# Nanobody swaps against a Thermoprotei radical SAM protein

The target was a radical SAM core domain-containing protein from Thermoprotei, possibly a single domain of it.

Target sequence: MVSRDEYLLVGGWKEVSLVDVLGYSSFTLWLSRCNLRCPWCSNYSLATGRIGKKVKISEIVELVKEAEAFVDYFHVTGGEPTLQVKPLRRLLLRVKSETSLLLSVDTNATIPKAVEELVPILDHIAIDIKAPLSDPRKYAKATGMSERFMKYVLPRIKESVVIASAVPFLELRTTLVPGLISCVDVAKVVEELESLLPPVRGRLVYVVQQFIPYEGVEGPYSEAKATPAEYVKRCAEEVATCSSRFEIYYRTLEEGVQRVRPLKLDACHK

Starting nanobody, numbered sequentially along the chain: QVQLQESGGGLVQPGGSLRLSCAASGTISDLFFVGWYRQAPGKERELVASIIGEDDAIYAESVEGRFTISRDNVKNTLYLQMNSLKPEDTAMYYCRDERRQSWGQGTQVTVSS

Predicted complex (target, then binder):
């Protein structure tokens, strides 16, 4: 039976990526457009939609099948994939039925209805938590929004995180951003996430990420220095001492992805 | 640069309806996080509704079930259908693009018997 083709607005793809799903390889697809305007976004031209073309779902499936033997996951990222949830869900179902690949999506989690539609078919989801969920002012600065608007968005992000916790592999991430997001903020994020999340049956990972001024970064952070790698590492170590629920990792240009083992849980108490 | 022009305001009796329009020009290619705020005399501007995703929107509690936000991406136009209007809905209504932090000039809605 010939299915009707539908399109996605696509910014690009990479047949083999080692960096998009923690500890695994993926065929990675970048979807165009984002509903946020993070000032340090490494894919700004993609986020604004300056880069993107309509690509048939059938064409994407063929590309994924060619890579199937070499990767573990089909991973979708970009700007914000949930903005295209209907054709995205159709694509994911096609890949699930026609390949052996595991399915993964990155999201900023601002659309809980879209997350709810995707989670039953996903094996992995990664969510960027930009700042403490209790701090609308800092979250607004981190996303290029107003504080008042972010007060309406933050409850939706929390709802999305709870929905996403049903996935077999949940990855939560925060970037240390010079002058904006510090280790005090990361520690608060982890505390808030542990309180927010219901009991999780699958794998639960938290990643402390280095800000790196990649070429795609525009605006004030295009000339900023990368977050010092030692600061990223020490932050992850401190957070791991306080966390009882997460496997803690950090990611830097210098060391790649590294797991951190907690020293003592009691060290978290002041 | 984004320019936002509101229209469709006016005087209406309680229980009546109005449809506001916001024409967006410039480089907008979608209307995500474009929405409506309102400001009553002596009060701060407050969110009324905003487009979040393809089929999703935020509504203020005070208007939920009565107001519907929608869009036409071909015309780059945002709409606010306001039903069952109350005197408390009297305000200047502004179109807002959150990503570009742009405001329209506003359109007055007056609900009075």
């Amino acid at each position: 039976m010939v299915s009707r083709d539908e399109y996605l607005l696509v910014g690009g793809w990479k047949e083999v990526s080692l960096v998009d799903v923690l500890g695994y390889s993926s065929f990675t697809l970048w979807l165009s457009r984002c509903n946020l305007r993070c000032p340090w976004c490494s894919n700004y031209s993609l986020a604004t939609g300056r880069i993107g073309k309509k690509v048939k779902i059938s064409e994407i499936v063929e590309l994924v099948k060619e890579a199937e033997a070499f990767v573990d996951y089909f991973h979708v990222t970009g700007g914000e994939p949930t903005l295209q949830v209907k054709p995205l869900r159709r694509l994911l179902l096609r890949v699930k039925s026609e390949t052996s690949l595991l399915l993964s999506v990155d999201t900023n989690a601002t659309i809980p209805k879209a997350v709810e539609e995707l989670v039953p078919i996903l094996d992995h989801i990664a969510i960027d938590i930009k700042a403490p969920l209790s701090d609308p002012r800092k979250y607004a600065k981190a996303t290029g929004m107003s504080e008042r608007f972010m007060k309406y968005v933050l409850p939706r992000i929390k709802e999305s995180v709870v929905i996403a916790s049903a996935v077999p592999f949940l990855e939560l991430r925060t970037t240390l951003v010079p002058g904006l997001i510090s280790c005090v903020d990361v520690a608060k994020v982890v505390e808030e996430l542990e309180s927010l999340l219901p009991p999780v049956r699958g794998r639960l990972v938290y990643v402390v990420q280095q800000f790196i001024p990649y070429e795609g970064v525009e605006g004030p952070y295009s000339e900023a220095k990368a977050t010092p790698a030692e600061y990223v590492k020490r932050c992850a170590e401190e957070v791991a001492t306080c966390s009882s629920r997460f496997e803690i990792y950090y990611r830097t240009l210098e060391e790649g992805v590294q797991r951190v083992r907690p020293l003592k849980l009691d060290a978290c108490h002041k | 640069q984004v320019q936002l022009q509101e229209s469709g305001g006016g005087l209406v009796q309680p229980g009546g309806s109005l449809r506001l329009s916001c024409a967006a020009s410039g480089t907008i290619s979608d209307l995500f996080f474009v929405g409506w705020y309102r400001q009553a005399p002596g009060k701060e501007r407050e969110l009324v509704a905003s487009i979040i995703g393809e089929d999703d929107a935020i509504y203020a509690e005070s208007v939920e079930g009565r107001f519907t936000i929608s869009r036409d991406n071909v015309k780059n136009t945002l709409y606010l259908q306001m039903n069952s209007l109350k005197p408390e809905d009297t305000a200047m209504y502004y179109c807002r693009d959150e990503r570009r932090q742009s405001w329209g000039q506003g359109t007055q809605v007056t609900v009075s018997s």

All structures and binding outcomes here came from computational prediction, and none was measured.

## Arg99Leu

The first candidate, Arg99Leu in CDR3, was predicted to bind more weakly than the starting design, which served as the template. Binder Arg99 had hydrogen-bonded to the backbone of target Cys34 and rested against Asn35 and Arg37 in the same loop. Leucine kept only the Arg37 contact, and binder Ile52 also lost touch with target Arg156. The swap removed a positive charge close to Arg37, but that relief probably did not make up for a hydrogen bond that leucine's side chain cannot form.

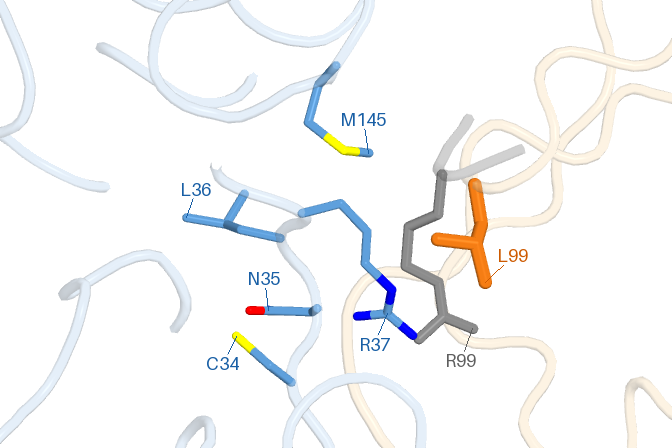
Arg99Leu beside target Cys34, Asn35 and Arg37, with the old side chain in gray, the new one in orange and target residues in blue. The close-ups each come from a single predicted structure, whose polar contacts are dashed; the discussion ignores those that don't recur across predictions.

## Ile52Glu and Ile58Asp

Together, the CDR2 swaps Ile52Glu and Ile58Asp were predicted to destabilize the complex severely. In the template, Ile52 lay against target Ile111 and Arg156 and made a backbone hydrogen bond to Asn35, while Ile58 covered target Phe149, Tyr152 and Arg156. The candidate could not be placed reliably on the target. Acids might seem suited to Arg156, but this patch is largely nonpolar, and stripping water from carboxylates there would likely be costly. The pair was dropped.

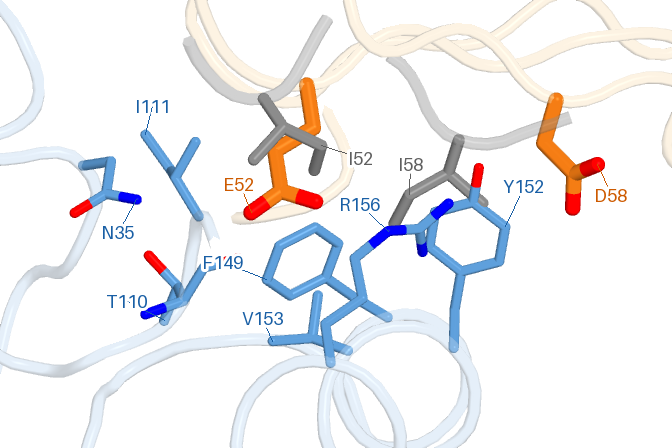
Ile52Glu and Ile58Asp with target Asn35, Ile111, Phe149, Tyr152 and Arg156.

## Phe33Arg

With Phe33Arg in CDR1, predicted affinity decreased sharply, and the template stood. The binder's phenylalanine had nestled among target Asn35, Leu36, Met145 and Phe149. No dependable binding mode emerged for arginine. A plausible reading is that a long, charged side chain was hard to accommodate in these mostly hydrophobic surroundings.

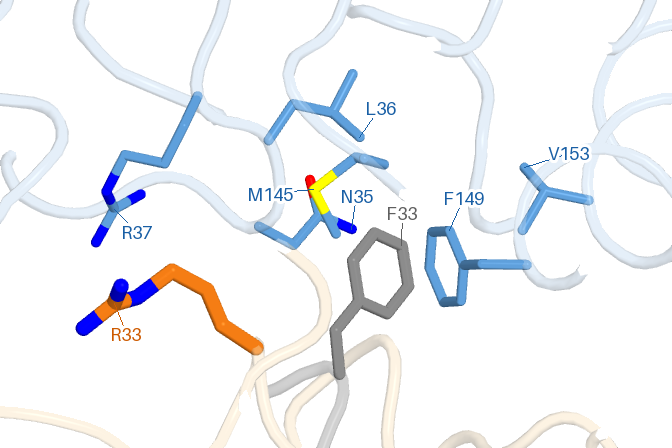
Phe33Arg among target Asn35, Leu36, Met145 and Phe149.

## Ile52Tyr

Ile52Tyr was computed to be highly unfavorable and was discarded. The modelled arrangement was too uncertain to show what became of the isoleucine's contacts with target Asn35, Ile111 and Arg156. Tyrosine is bulkier and carries a polar hydroxyl, so this result, like the earlier candidate containing Glu52, was consistent with a site suited to a compact aliphatic group.

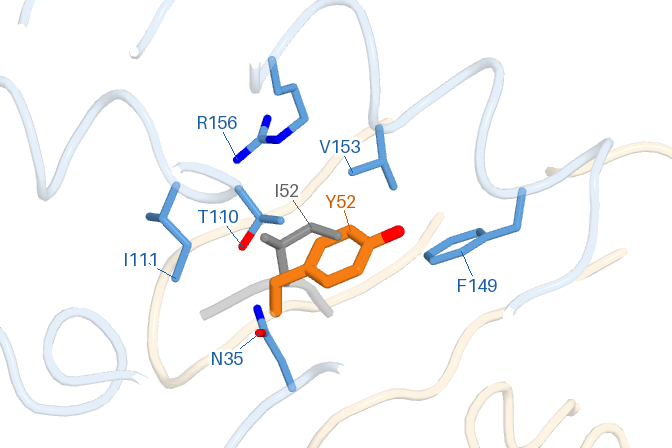
Ile52Tyr laid onto the template's pose, near target Asn35, Ile111 and Arg156.

## Ser50Trp

Predicted affinity decreased when CDR2 received Ser50Trp. Tryptophan touched target Phe149, as serine had, but binder Phe33 and Ile58 both lost their hold on that ring, and Phe33 picked up target Arg37. The large indole seemed to displace its neighbors without reaching any new partner itself. The template kept Ser50.

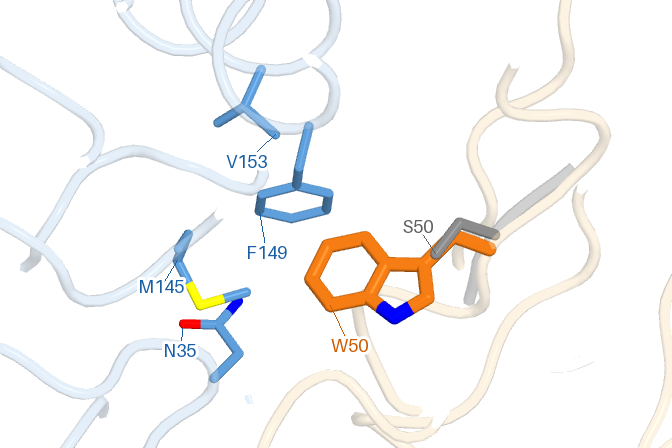
Ser50Trp next to target Phe149, with Asn35, Met145 and Val153.

## Gly53Tyr and Asp55Ile

The candidate combining Gly53Tyr and Asp55Ile in CDR2 was predicted to bind far more weakly. Binder Gly53 had only grazed target Leu83 and Ile111, and Asp55 had formed a salt bridge with target Lys86. With no trustworthy pose, the new contacts were unknown. The ring may have crowded the interface, and isoleucine could not pair with lysine's charge, but the two effects could not be separated. Neither swap was kept.

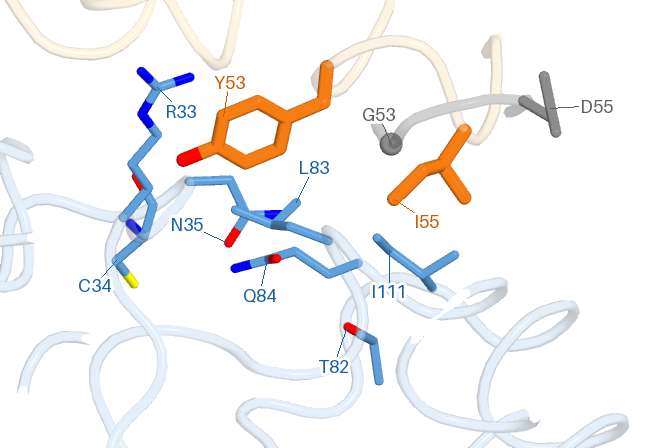
Gly53Tyr and Asp55Ile laid onto the template's pose, near target Asn35, Leu83 and Ile111.

## Ile58Asp

On its own, Ile58Asp was predicted to destabilize the complex greatly, leaving the template unchanged. The prediction again failed to settle on a binding mode. This swap was therefore enough to produce the kind of loss seen when it accompanied Ile52Glu. Aspartate presumably could not replace the nonpolar cover that isoleucine gave target Phe149 and Tyr152, even with Arg156 nearby.

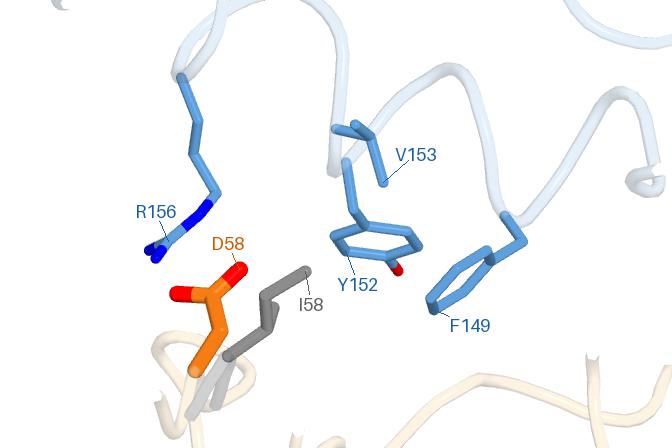
Ile58Asp laid onto the template's pose, with target Phe149, Tyr152, Val153 and Arg156.

## Gly53Ser

Gly53Ser was predicted to stabilize the complex, and this candidate became the template. Like glycine, serine only brushed target Leu83 and Ile111, while binder Phe33 lost its contact with target Leu36. The contacts did not explain the gain. Serine allows less backbone freedom than glycine and may have steadied CDR2 while adding little bulk.

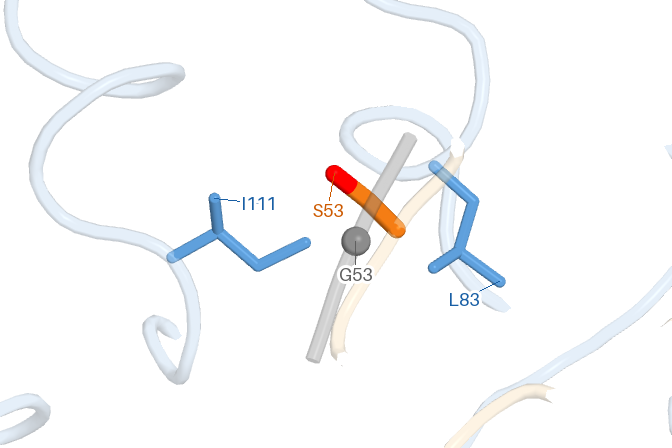
Gly53Ser beside target Leu83 and Ile111.

## Asp55Tyr and Ile58Phe

Pairing Asp55Tyr with Ile58Phe was computed to be strongly unfavorable relative to the Ser53 template. There, binder Asp55 made only glancing contact with target Lys86 and Lys113, whereas tyrosine lay along target Gln84, Val85 and Lys86. Position 58 traded target Arg156 for Tyr152.

Elsewhere, binder Ser50 left target Phe149, Arg99 left Asn35, and Gln101 lost its hydrogen bond to the backbone of target Gly144. The rings may have shifted the nanobody enough to loosen CDR3, although neither could be blamed individually. Both were set aside.

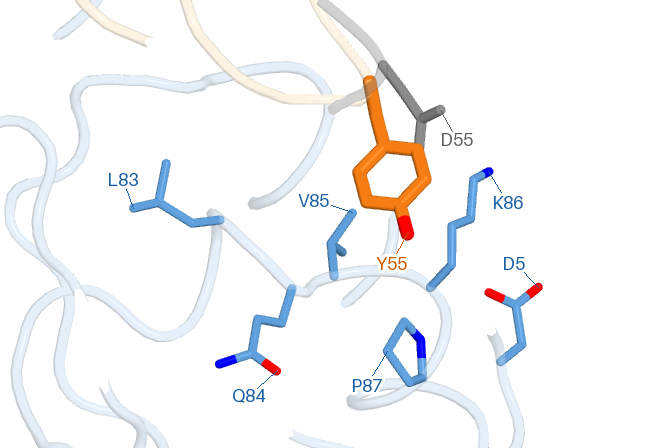
Asp55Tyr with target Gln84, Val85 and Lys86.

## Glu98Asp

The CDR3 swap Glu98Asp brought a steep decrease in predicted affinity and was not retained. Binder Glu98 had hydrogen-bonded to target Ser146 and leaned on Phe149, but the candidate had no convincing placement. Aspartate keeps the charge and is one methylene shorter, which suggested that reach mattered here.

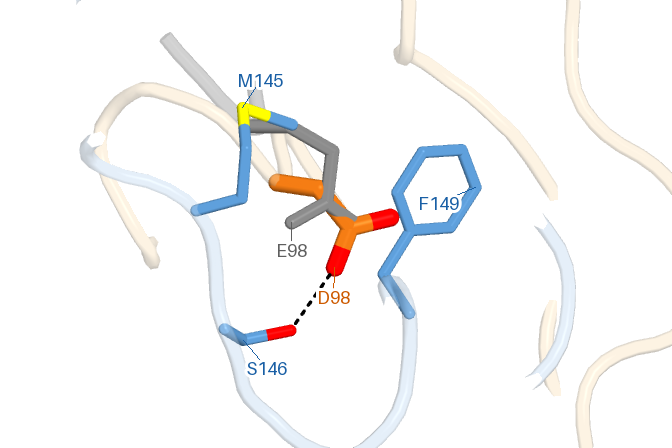
Glu98Asp near target Met145, Ser146 and Phe149.

## Asp56Asn

Asp56Asn, in CDR2, was predicted to bind much more weakly than the template. The binder's aspartate had formed a salt bridge with target Arg156, and with asparagine the position of the nanobody became uncertain. Since the two side chains are nearly the same shape, the missing negative charge was the likeliest cause. Asp56 stayed.

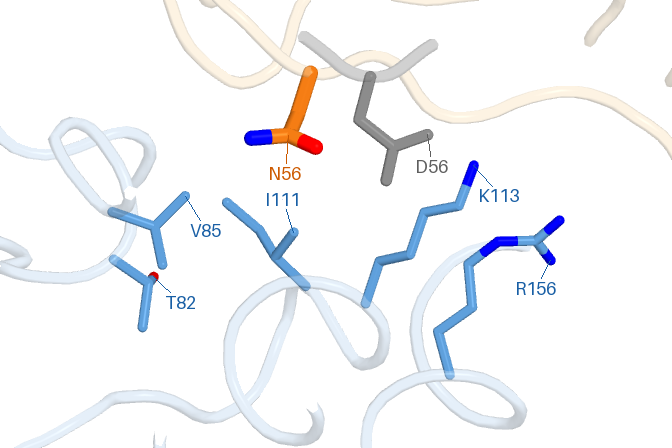
Asp56Asn with target Ile111, Lys113 and Arg156.

## Ser50Glu

Ser50Glu was computed to be very unfavorable, so serine remained. Glutamate still touched target Phe149, and binder Phe33 lost its contact with target Met145. A carboxylate pressed against an aromatic ring, with no new charged partner, probably paid heavily for shedding water. Taken with Ser50Trp, this pointed to a position best filled by something small and neutral.

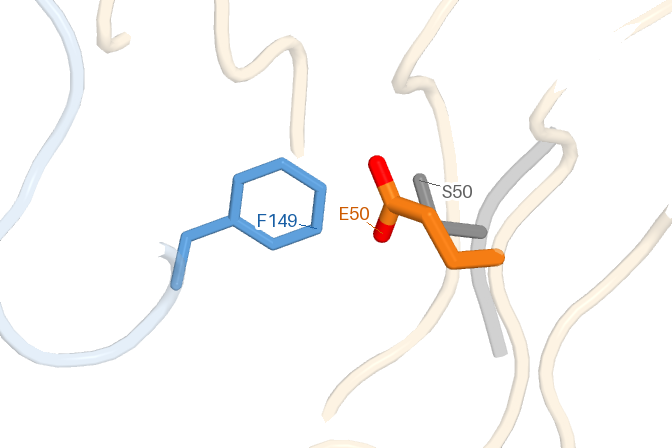
Ser50Glu against target Phe149.

## Val34Met and Arg100Leu

Predicted affinity increased with Val34Met in CDR1 and Arg100Leu in CDR3, and both entered the template. Binder position 34 had no lasting target contact before or after. Arg100 had sat close to the like charge of target Arg37, whereas leucine made no persistent contact. Relief of that repulsion was a reasonable explanation, but neither swap was tested alone.

The interface also rearranged. Binder Ser53 settled onto target Ile111, and Asp55 gained a backbone hydrogen bond to Lys113 while nearing the like charge of Glu117. Binder Tyr37, Ser50 and Ile52 lost contact with target Arg148, Phe149 and Ile111, respectively.

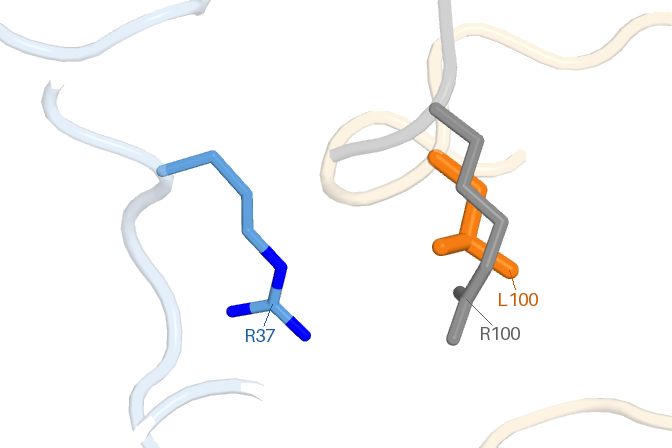
Arg100Leu near target Arg37.

## Phe33Ala

The Phe33Ala candidate was predicted to bind more tightly and replaced the template. Phenylalanine had pressed against target Asn35, Met145 and Phe149, which alanine scarcely reached. Meanwhile, binder Asp30 gained contact with target Arg33, Phe32 met Asn35, and framework Tyr37 hydrogen-bonded to Ser146. Binder Ser29 lost its hydrogen bond to target Arg33, and Asp55 gave up both its bond to Lys113 and its proximity to Glu117.

Removing the ring may have let the surrounding residues seat better. Alongside Phe33Arg, the result suggested that this site had little room for bulk, especially charged bulk.

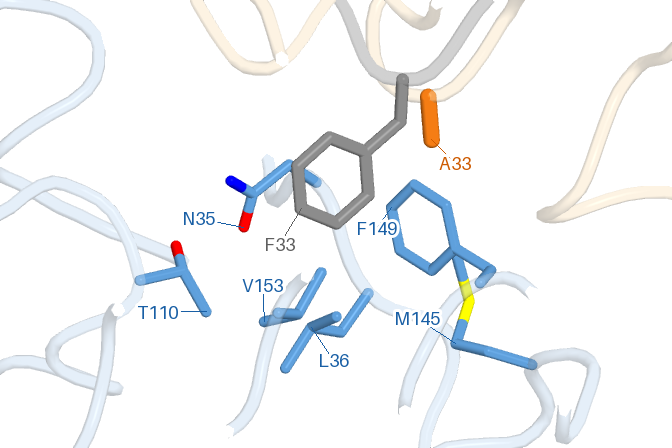
Phe33Ala among target Asn35, Met145 and Phe149.

## The final design

The best design carried Phe33Ala, Val34Met, Gly53Ser and Arg100Leu. It was predicted to bind far more tightly than the starting nanobody, with a confidently modelled interface.

Final sequence: QVQLQESGGGLVQPGGSLRLSCAASGTISDLFAMGWYRQAPGKERELVASIISEDDAIYAESVEGRFTISRDNVKNTLYLQMNSLKPEDTAMYYCRDERLQSWGQGTQVTVSS

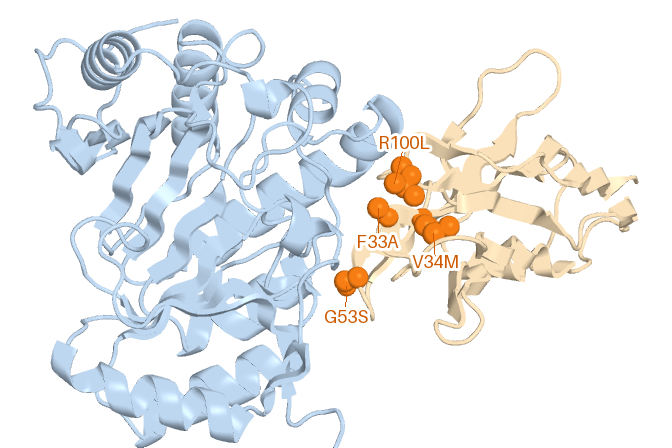
The final complex, with the target in pale blue, the binder in pale orange and side chains that differ from the start as orange spheres.

## What this target wants from a binder

The predictions favored aliphatic residues at binder positions 52 and 58, covering target Ile111 and the helical face formed by Phe149, Tyr152 and Arg156. They also favored specific polar partners: Asp56 for target Arg156, the full length of Glu98 for Ser146, and Arg99 for the Cys34 backbone.

Other contacts in the final model were never tested in isolation. These included salt bridges from binder Asp30, Glu44 and Asp55 to target Arg33, Arg148 and Lys86, respectively, and packing of Phe32 against Asn35 and Leu83 and of Leu47 against Phe149 and Tyr152.

Small, neutral side chains fared best at binder positions 33, 50 and 53. An uncharged residue at 100, near target Arg37, was favored in combination with Met34. The predictions argued against arginine at 33, acids at 50 or 58, and shortening Glu98 or neutralizing Asp56. Every candidate that added an aromatic ring to CDR2 was also predicted to bind more weakly.